User: How does this antibody Fv sit on its target, a winged helix-turn-helix domain-containing protein from Alloprevotella?

Target: MFTEKVGELAGKIWVALNENGKLTGKELKKYIKVRADKELYLGLGWLLREDKIDVTESDKEILVVLK

Starting design: VH: EVQLVESGGGLVQPGGSLRLSCAASGFTFSDYDMNWVRQAPGKGLEWVGEIHIKRFKYTTHYAESVKGRFTISRDDSKNSLYLQMNSLKTEDTAVYYCAREEFFEDSSGNNYFYFDPWGQGTTVTVSS VL: DIVMTQTPLSLSVTPGQPASISCKSSQSLDSLAFPSFLNWVLQKPGQSPQRLIYEISNRFSGVPDRFSGSGSGTDFTLKISRVEAEDVGVYYCMQIGEVSTFGQGTKLEIK

A model of the two together, with the target as the first chain:
């Protein structure tokens, strides 16, 4: 199921943030080895919906932190 | 010229310990995740483990065959990667390579990972 | 851990003839949550491993265009359109992920 795959990705992102503190989008992609932005944003959307993270935007980069 | 040079291999008895080093030059060592890979005599390549950069808290991952016995560390001020091997078994006999983990993002935003370069290897023999 | 299975394990080829090496993974490398990056590595006799192809089909600089990679999901292939003497060695597929793994290797020899 696609829903399960996105949930697994969200869990992996949560663990990465818990281990490393706040991370940029590029740092998240490097650390968890995600292929591209669209996969990353699916997992971030899940965590945002669950109110688990804050995302701050700047010109070309996002910063992600656990609540 | 980007180079990795392993050292510290030798003969050790089962149950013993040995520490390998990998000296890096020609690149900013602290920017790269690093890996150890081994090759038993006449056998294929086997991944041993990975250590991340300081930004990722030097987090490590290990192959199940070495977990709990081997410890990867690095000293960014010395451009050096280490492998501490404890409780050695005859099955640990191999040539040990270090490899730099390259990451890049293309113009379309896709990410890629590969190992480059590889060191020349150092030989560990675990024998009675 | 993802098991990488190569076939054949040994291949003897007349110079100028094609060669094909299969690599199959125990689970899809296109996973959304746990993606893996498929690479091919060559170890020539007496040498350290060296890069050959990254992400299934991309040749590194200096790799001749007679080498090509393809595949998706669980099934990947390395092809050499015309084998030359300098191509002898052991070819490994590998996946890079949180835990990285190699295939068993395919030894290419000249008849």
């Amino acid at each position: 199921m696609f829903t399960e795959k996105v949930g697994e990705l969200a869990g992996k992102i949560w663990v990465a943030l818990n281990e490393n503190g706040k991370l940029t989008g590029k740092e998240l992609k490097k650390y968890i080895k995600v292929r591209a932005d669209k996969e990353l944003y699916l997992g971030l959307g899940w965590l945002l919906r669950e109110d688990k993270i804050d995302v701050t935007e700047s010109d070309k980069e996002i910063l992600v932190v656990l609540k | 010229e980007v180079q990795l040079v392993e050292s510290g291999g030798g003969l050790v008895q089962p149950g013993g310990s040995l520490r390998l080093s990998c000296a890096a030059s020609g690149f900013t060592f602290s920017d790269y995740d690093m890996n150890w890979v081994r090759q038993a005599p006449g056998k294929g390549l086997e991944w041993v483990g990975e250590i991340h950069i300081k930004r990722f808290k030097y987090t490590t991952h290990y192959a199940e065959s070495v977990k709990g016995r081997f410890t990867i560390s690095r000293d960014d001020s010395k451009n050096s990667l280490y492998l501490q091997m404890n409780s050695l078994k005859t099955e640990d006999t191999a040539v040990y390579y270090c490899a730099r983990e390259e990451f890049f993002e293309d113009s379309s935003g896709n990410n890629y990972f590969y190992f480059d370069p590889w060191g020349q290897g150092t030989t560990v023999t675990v024998s009675s | 851990d993802i098991v990488m299975t190569q076939t054949p394990l040994s291949l003897s080829v007349t110079p100028g003839q094609p060669a094909s090496i299969s690599c199959k993974s125990s689970q899809s490398l296109d996973s959304l949550a746990f993606p893996s990056f498929l690479n091919w590595v060559l170890q020539k006799p007496g040498q350290s491993p060296q890069r050959l192809i990254y992400e299934i089909s991309n040749r590194f600089s200096g790799v001749p265009d007679r080498f090509s990679g393809s595949g998706s999901g669980t099934d990947f292939t390395l092809k050499i359109s015309r084998v030359e003497a300098e191509d002898v060695g052991v070819y490994y597929c590998m996946q890079i992920g949180e835990v990285s793994t190699f295939g068993q290797g395919t030894k290419l020899e000249i008849k």

Expert: The structures, and the verdicts on whether binding rises, falls or holds, are computed rather than measured. Numbering is sequential along each chain, with H: marking heavy-chain residues, L: light-chain residues and no prefix the target's.

The heavy chain covers the helix carrying E27, K30 and Y31, while L:L32 in CDR-L1 nestles against F2, V6, L9 and L42. In a target loop, K33 forms salt bridges with H:E50 and H:E101, and R35 with L:E55. This design is the first reference, and each improvement replaces it.

User: Would D to E at position H:31, D to K at L:30 and P to D at L:35 be expected to raise or lower binding?

Expert: Neither, most likely, so the reference stays. H:E31 keeps the backbone hydrogen bond to K30, and L:K30 gives up only a marginal contact. L:D35 gains a salt bridge with R35 but lies near the acidic E39, so attraction and repulsion may cancel.

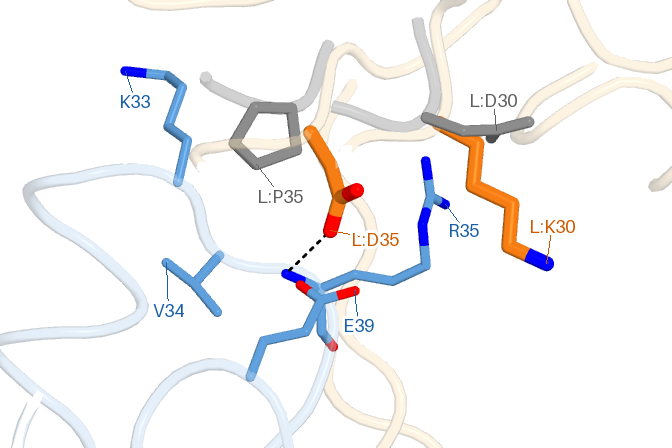
P to D at L:35 and D to K at L:30 near R35 and E39, with old side chains gray, new ones orange and target residues blue. Only one of the repeated predictions is pictured each time, with dashes for its possible hydrogen bonds; some don't hold up in repeat predictions, and the text doesn't count them.

User: Are E to I at position L:55 and I to T at L:96 predicted to leave the target bound more firmly?

Expert: No, less firmly, by prediction. The L:55 salt bridge to R35 and the L:96 packing against K33 both disappear. Either loss could loosen the hold on this basic loop.

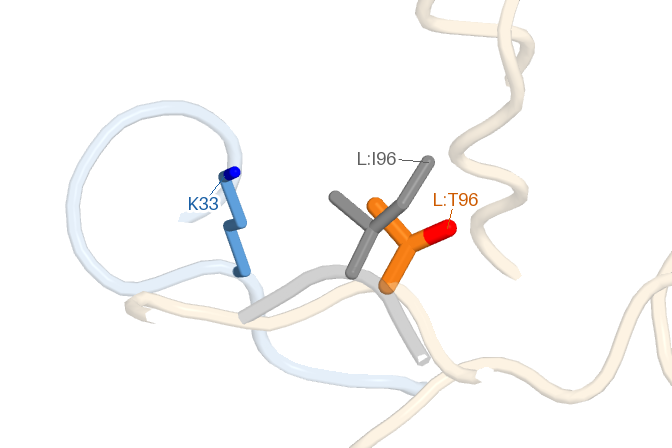
I to T at L:96 beside K33.

User: Is a variant with R to Q at position H:55, F to M at L:37 and G to R at L:97 expected to keep, gain or lose binding?

Expert: It is expected to lose binding. H:Q55 still touches E27 but lacks arginine's salt bridge there and its hydrogen bond to the K22 backbone. L:M37 reaches K33 but no longer R35, and L:R97 finds no lasting partner.

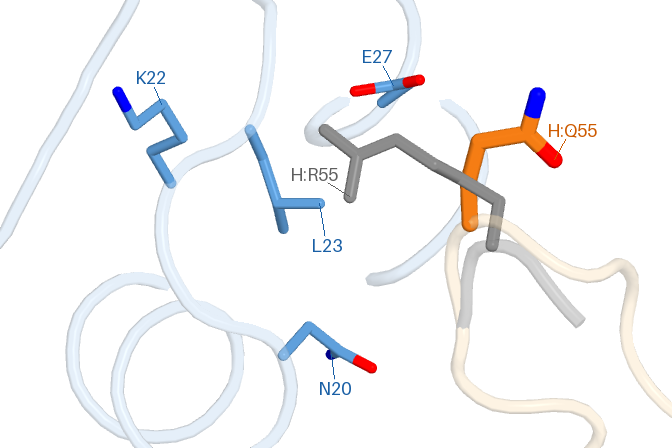
R to Q at H:55 near K22 and E27.

User: True or false: H to K at position H:52 with S to N at L:31 is predicted to favor binding.

Expert: True, as modelled, and this becomes the reference. H:K52 keeps histidine's packing against Y31 and adds a hydrogen bond to its backbone, despite the positive K33 nearby. L:N31 rests against K5, where serine has no stable contact. Either mutation may supply the gain.

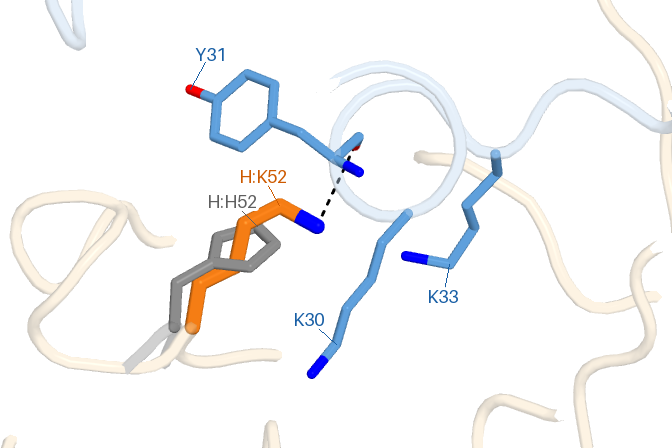
H to K at H:52 near Y31 and K33.

User: Would L to W at position L:29 and A to K at L:33 be expected to make it bind any differently?

Expert: Essentially no differently, by prediction, so neither is kept. Both positions lose their contacts, including backbone hydrogen bonds to R35 and K12. New contacts from L:F34 to L9 and L:G97 to K33 may compensate.

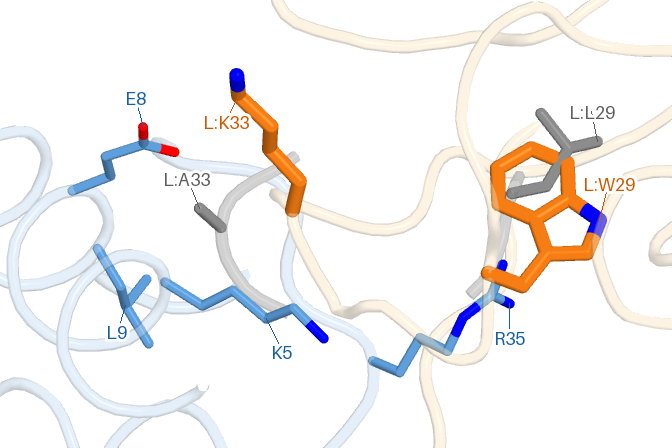
A to K at L:33 and L to W at L:29, with K5, E8, L9 and R35.

User: Are R to I at position H:55 and A to G at L:33 predicted to raise or lower binding?

Expert: Lower it, most likely. Isoleucine cannot reproduce arginine's bonds to E27 and the K22 backbone, a plausible cause. L:G33 also loses alanine's packing against K5 and E8 and its backbone bond to K12.

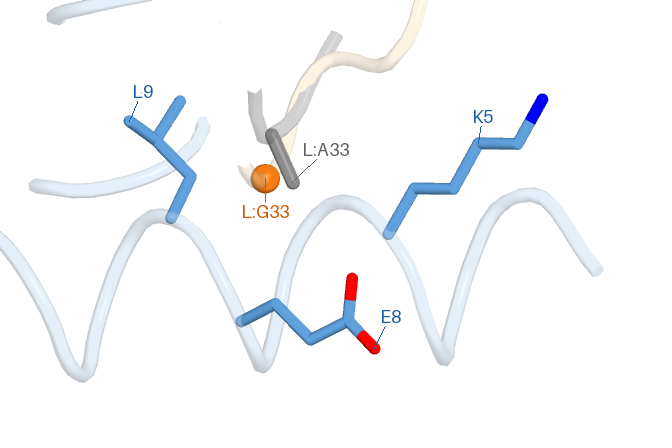
A to G at L:33 near K5, E8 and L9.

User: As modelled, is the target held more firmly with N to S at position H:111 and L to I at L:32?

Expert: Yes, more firmly in the predictions, and both join the reference. H:S111 leaves K29 but preserves the hydrogen bonds to the V34 and R35 backbone. H:F103 and H:G109 now engage K29 and H:E105 meets K26, so the smaller serine may let CDR-H3 settle closer. L:I32 retains F2 and V6 while losing L9 and L42. Neither mutation is tested alone.

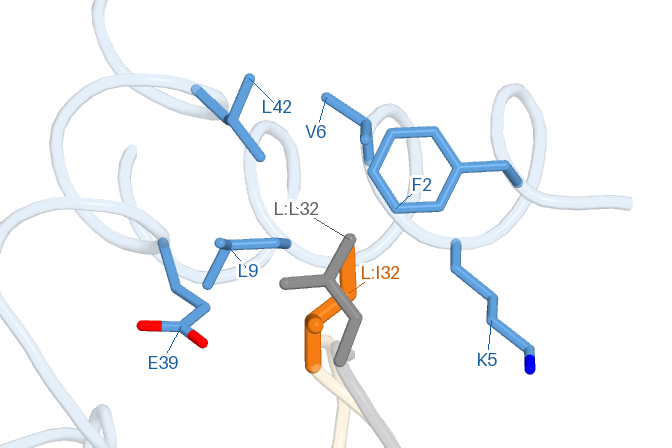
L to I at L:32 among F2, V6, L9 and L42.

User: With R to W at position H:55 and F to D at H:113, is the design expected to keep, gain or lose binding?

Expert: A large loss is predicted. H:W55 hydrogen-bonds to E27 but cannot pair charges with it. H:D113 only grazes K33, whereas phenylalanine lies against both K30 and K33. Lysines have long hydrocarbon stems, which may suit a ring better than a short acid here.

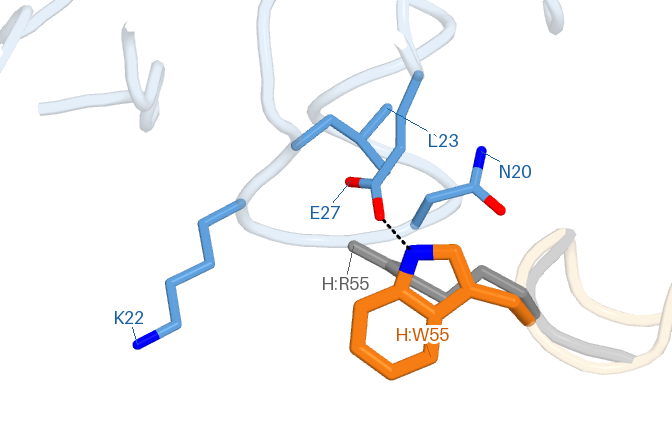
R to W at H:55 near N20, K22 and E27.

User: True or false: F to D at position H:56 with S to M at L:36 is predicted to favor binding.

Expert: False; it is expected to disfavor binding strongly. H:D56 still touches Y31 but trades the ring's packing against E27 and K30 for a salt bridge to K30. L:M36 keeps the backbone bond to R35, making the missing ring the likelier cause.

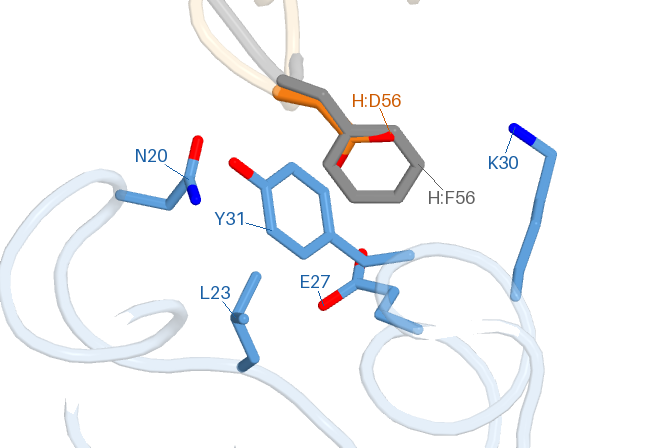
F to D at H:56 near E27, K30 and Y31.

User: Would E to I at position H:102, A to G at L:33 and F to D at L:34 change computed binding?

Expert: Yes, predicted binding is stronger, and all three enter the reference. L:D34 exchanges packing against E8 and K12 for a salt bridge with K12. L:G33 sheds alanine's packing but this time retains the backbone bond to K12. H:102 has no stable target contact before or after. The new charge pair is a plausible explanation, though it is not isolated.

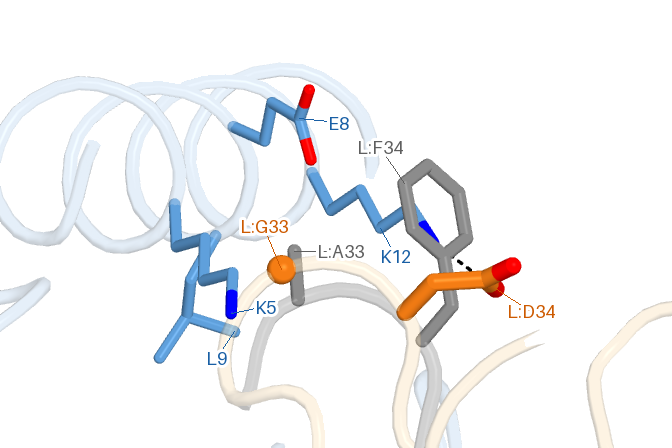
A to G at L:33 and F to D at L:34 near E8 and K12.

User: Would F to I at position H:56 and F to Q at H:113 be expected to raise or lower binding?

Expert: Lower it sharply, most likely. H:I56 touches N20 and Y31 but loses E27 and K30, and neighboring hydrogen bonds to Y31 vanish. H:Q113 hydrogen-bonds to K33 and the K30 backbone, apparently too little to replace two aromatic rings.

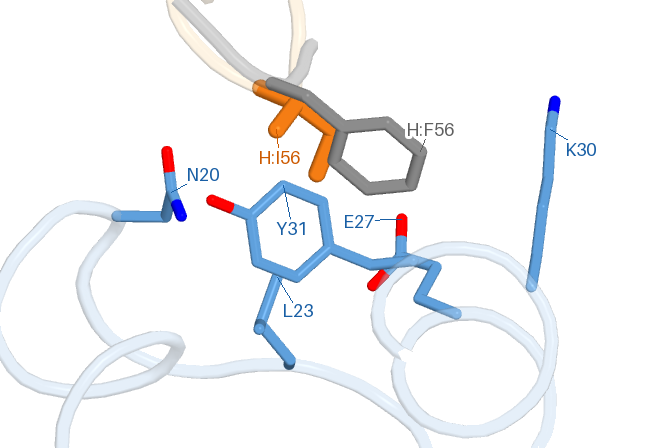
F to I at H:56 near N20, E27, K30 and Y31.

User: Are F to D at position L:37 and E to D at L:98 predicted to give a firmer hold?

Expert: No, a weaker one is expected. Phenylalanine lies against K33 and R35, while L:D37 hardly reaches R35, and other CDR-L1 contacts with R35 go too. A new salt bridge from L:D98 to K12 seems unable to compensate.

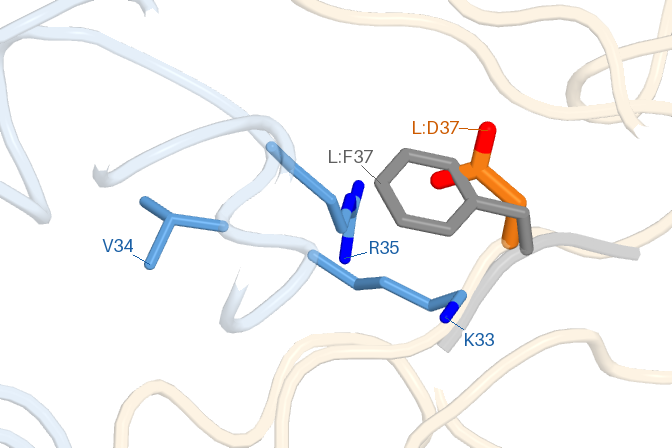
F to D at L:37 near K33 and R35.

User: Is a variant with D to R at position H:33 and F to Y at H:113 expected to keep, gain or lose binding?

Expert: It is likely to lose a great deal. Both new side chains hydrogen-bond to the K30 backbone, but H:R33 brings positive charge near K33, and H:Y113 loses the packing against K30. Hydrogen bonds from H:K52 and H:T59 to Y31 also disappear, so the hydroxyl alone cannot be blamed.

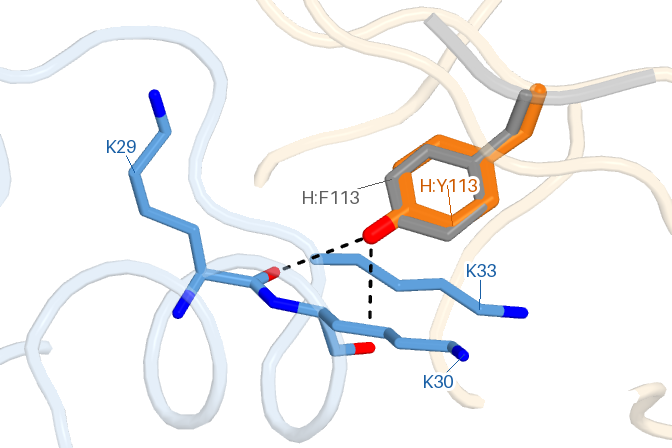
F to Y at H:113 near K29, K30 and K33.

User: True or false: D to T at position H:33, K to G at H:52 and I to K at L:32 are predicted to favor binding.

Expert: False; computed binding is far weaker. H:T33 remains peripheral, but H:G52 abandons Y31. L:K32 gains a salt bridge to E39 while losing K5, V6 and L9, all touched by isoleucine in the current reference. Lost packing at either site could be responsible.

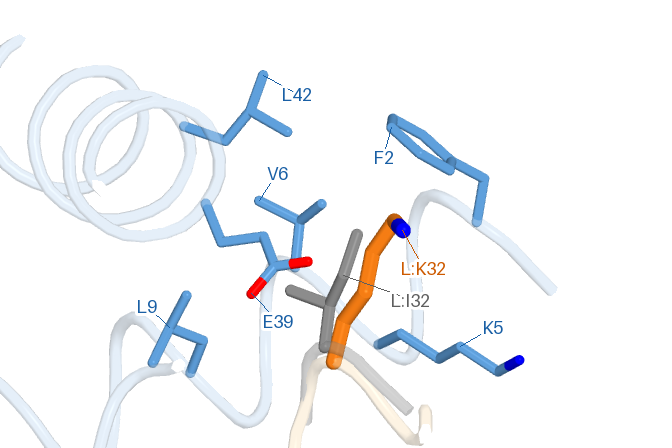
I to K at L:32 near F2, V6, L9 and E39.

User: Would it be expected to bind any differently with F to M at position H:56 and I to E at L:32?

Expert: Yes, much more weakly, as modelled. H:M56 keeps E27 and Y31 and adds L23, but loses K30. L:E32 leaves the hydrophobic patch and sits against the like-charged E39, probably a poor match on both counts.

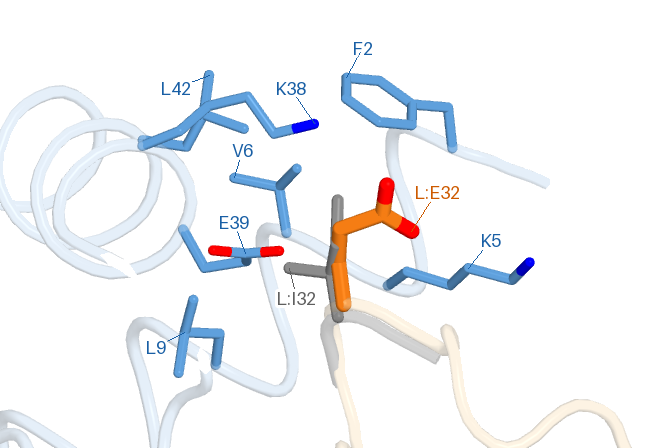
I to E at L:32 near F2, V6, L9 and E39.

User: Are F to I at position H:113, N to D at L:31 and S to E at L:36 predicted to raise or lower binding?

Expert: Lower it, most likely. H:I113 holds K33 but not K30, L:E36 loses the backbone bond to R35, and L:I32 slips from V6 and L9. These losses seem to outweigh the new salt bridge between L:D31 and K5.

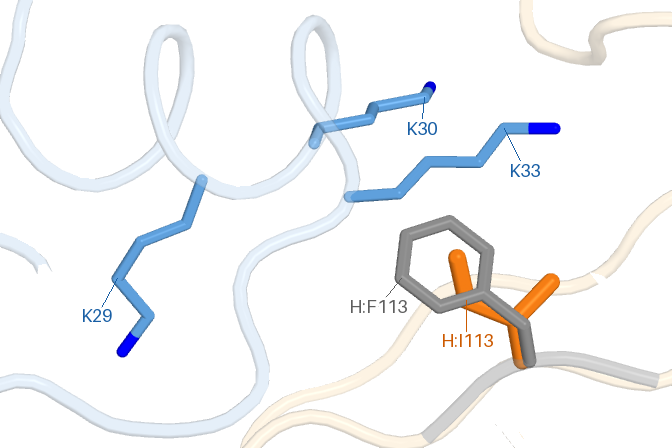
F to I at H:113 near K30 and K33.

User: Which design is best overall?

Expert: The current reference, which is predicted to bind far better than the start. Its new residues are H:K52, H:I102, H:S111, L:N31, L:I32, L:G33 and L:D34.

Final design: VH: EVQLVESGGGLVQPGGSLRLSCAASGFTFSDYDMNWVRQAPGKGLEWVGEIKIKRFKYTTHYAESVKGRFTISRDDSKNSLYLQMNSLKTEDTAVYYCAREIFFEDSSGNSYFYFDPWGQGTTVTVSS VL: DIVMTQTPLSLSVTPGQPASISCKSSQSLDNIGDPSFLNWVLQKPGQSPQRLIYEISNRFSGVPDRFSGSGSGTDFTLKISRVEAEDVGVYYCMQIGEVSTFGQGTKLEIK

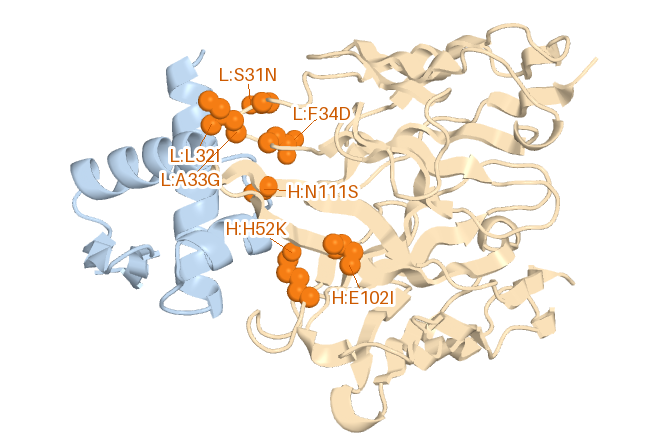
The final complex, with the target pale blue, the binder pale orange and side chains that differ from the start as orange spheres.

User: What does this target want from a binder?

Expert: Every variant combines mutations, so single-position preferences are inferences. The predictions favor phenylalanine at H:56, H:113 and L:37, covering Y31, K30, K33 and R35, and a branched hydrophobic residue at L:32 against F2, V6 and L9.

Around that packing, they favor complementary charges: H:R55 for E27, L:E55 for R35 and L:D34 for K12, alongside the untested H:E50 and H:E101 at K33. Hydrogen bonds from H:K52 and the small H:S111 to the target backbone also accompany predicted gains.

They argue against charge at L:32, losing the H:55 arginine and replacing those three rings. Although this surface is rich in lysine, variants that trade one of these rings for an acid fare worse, even when a new salt bridge forms.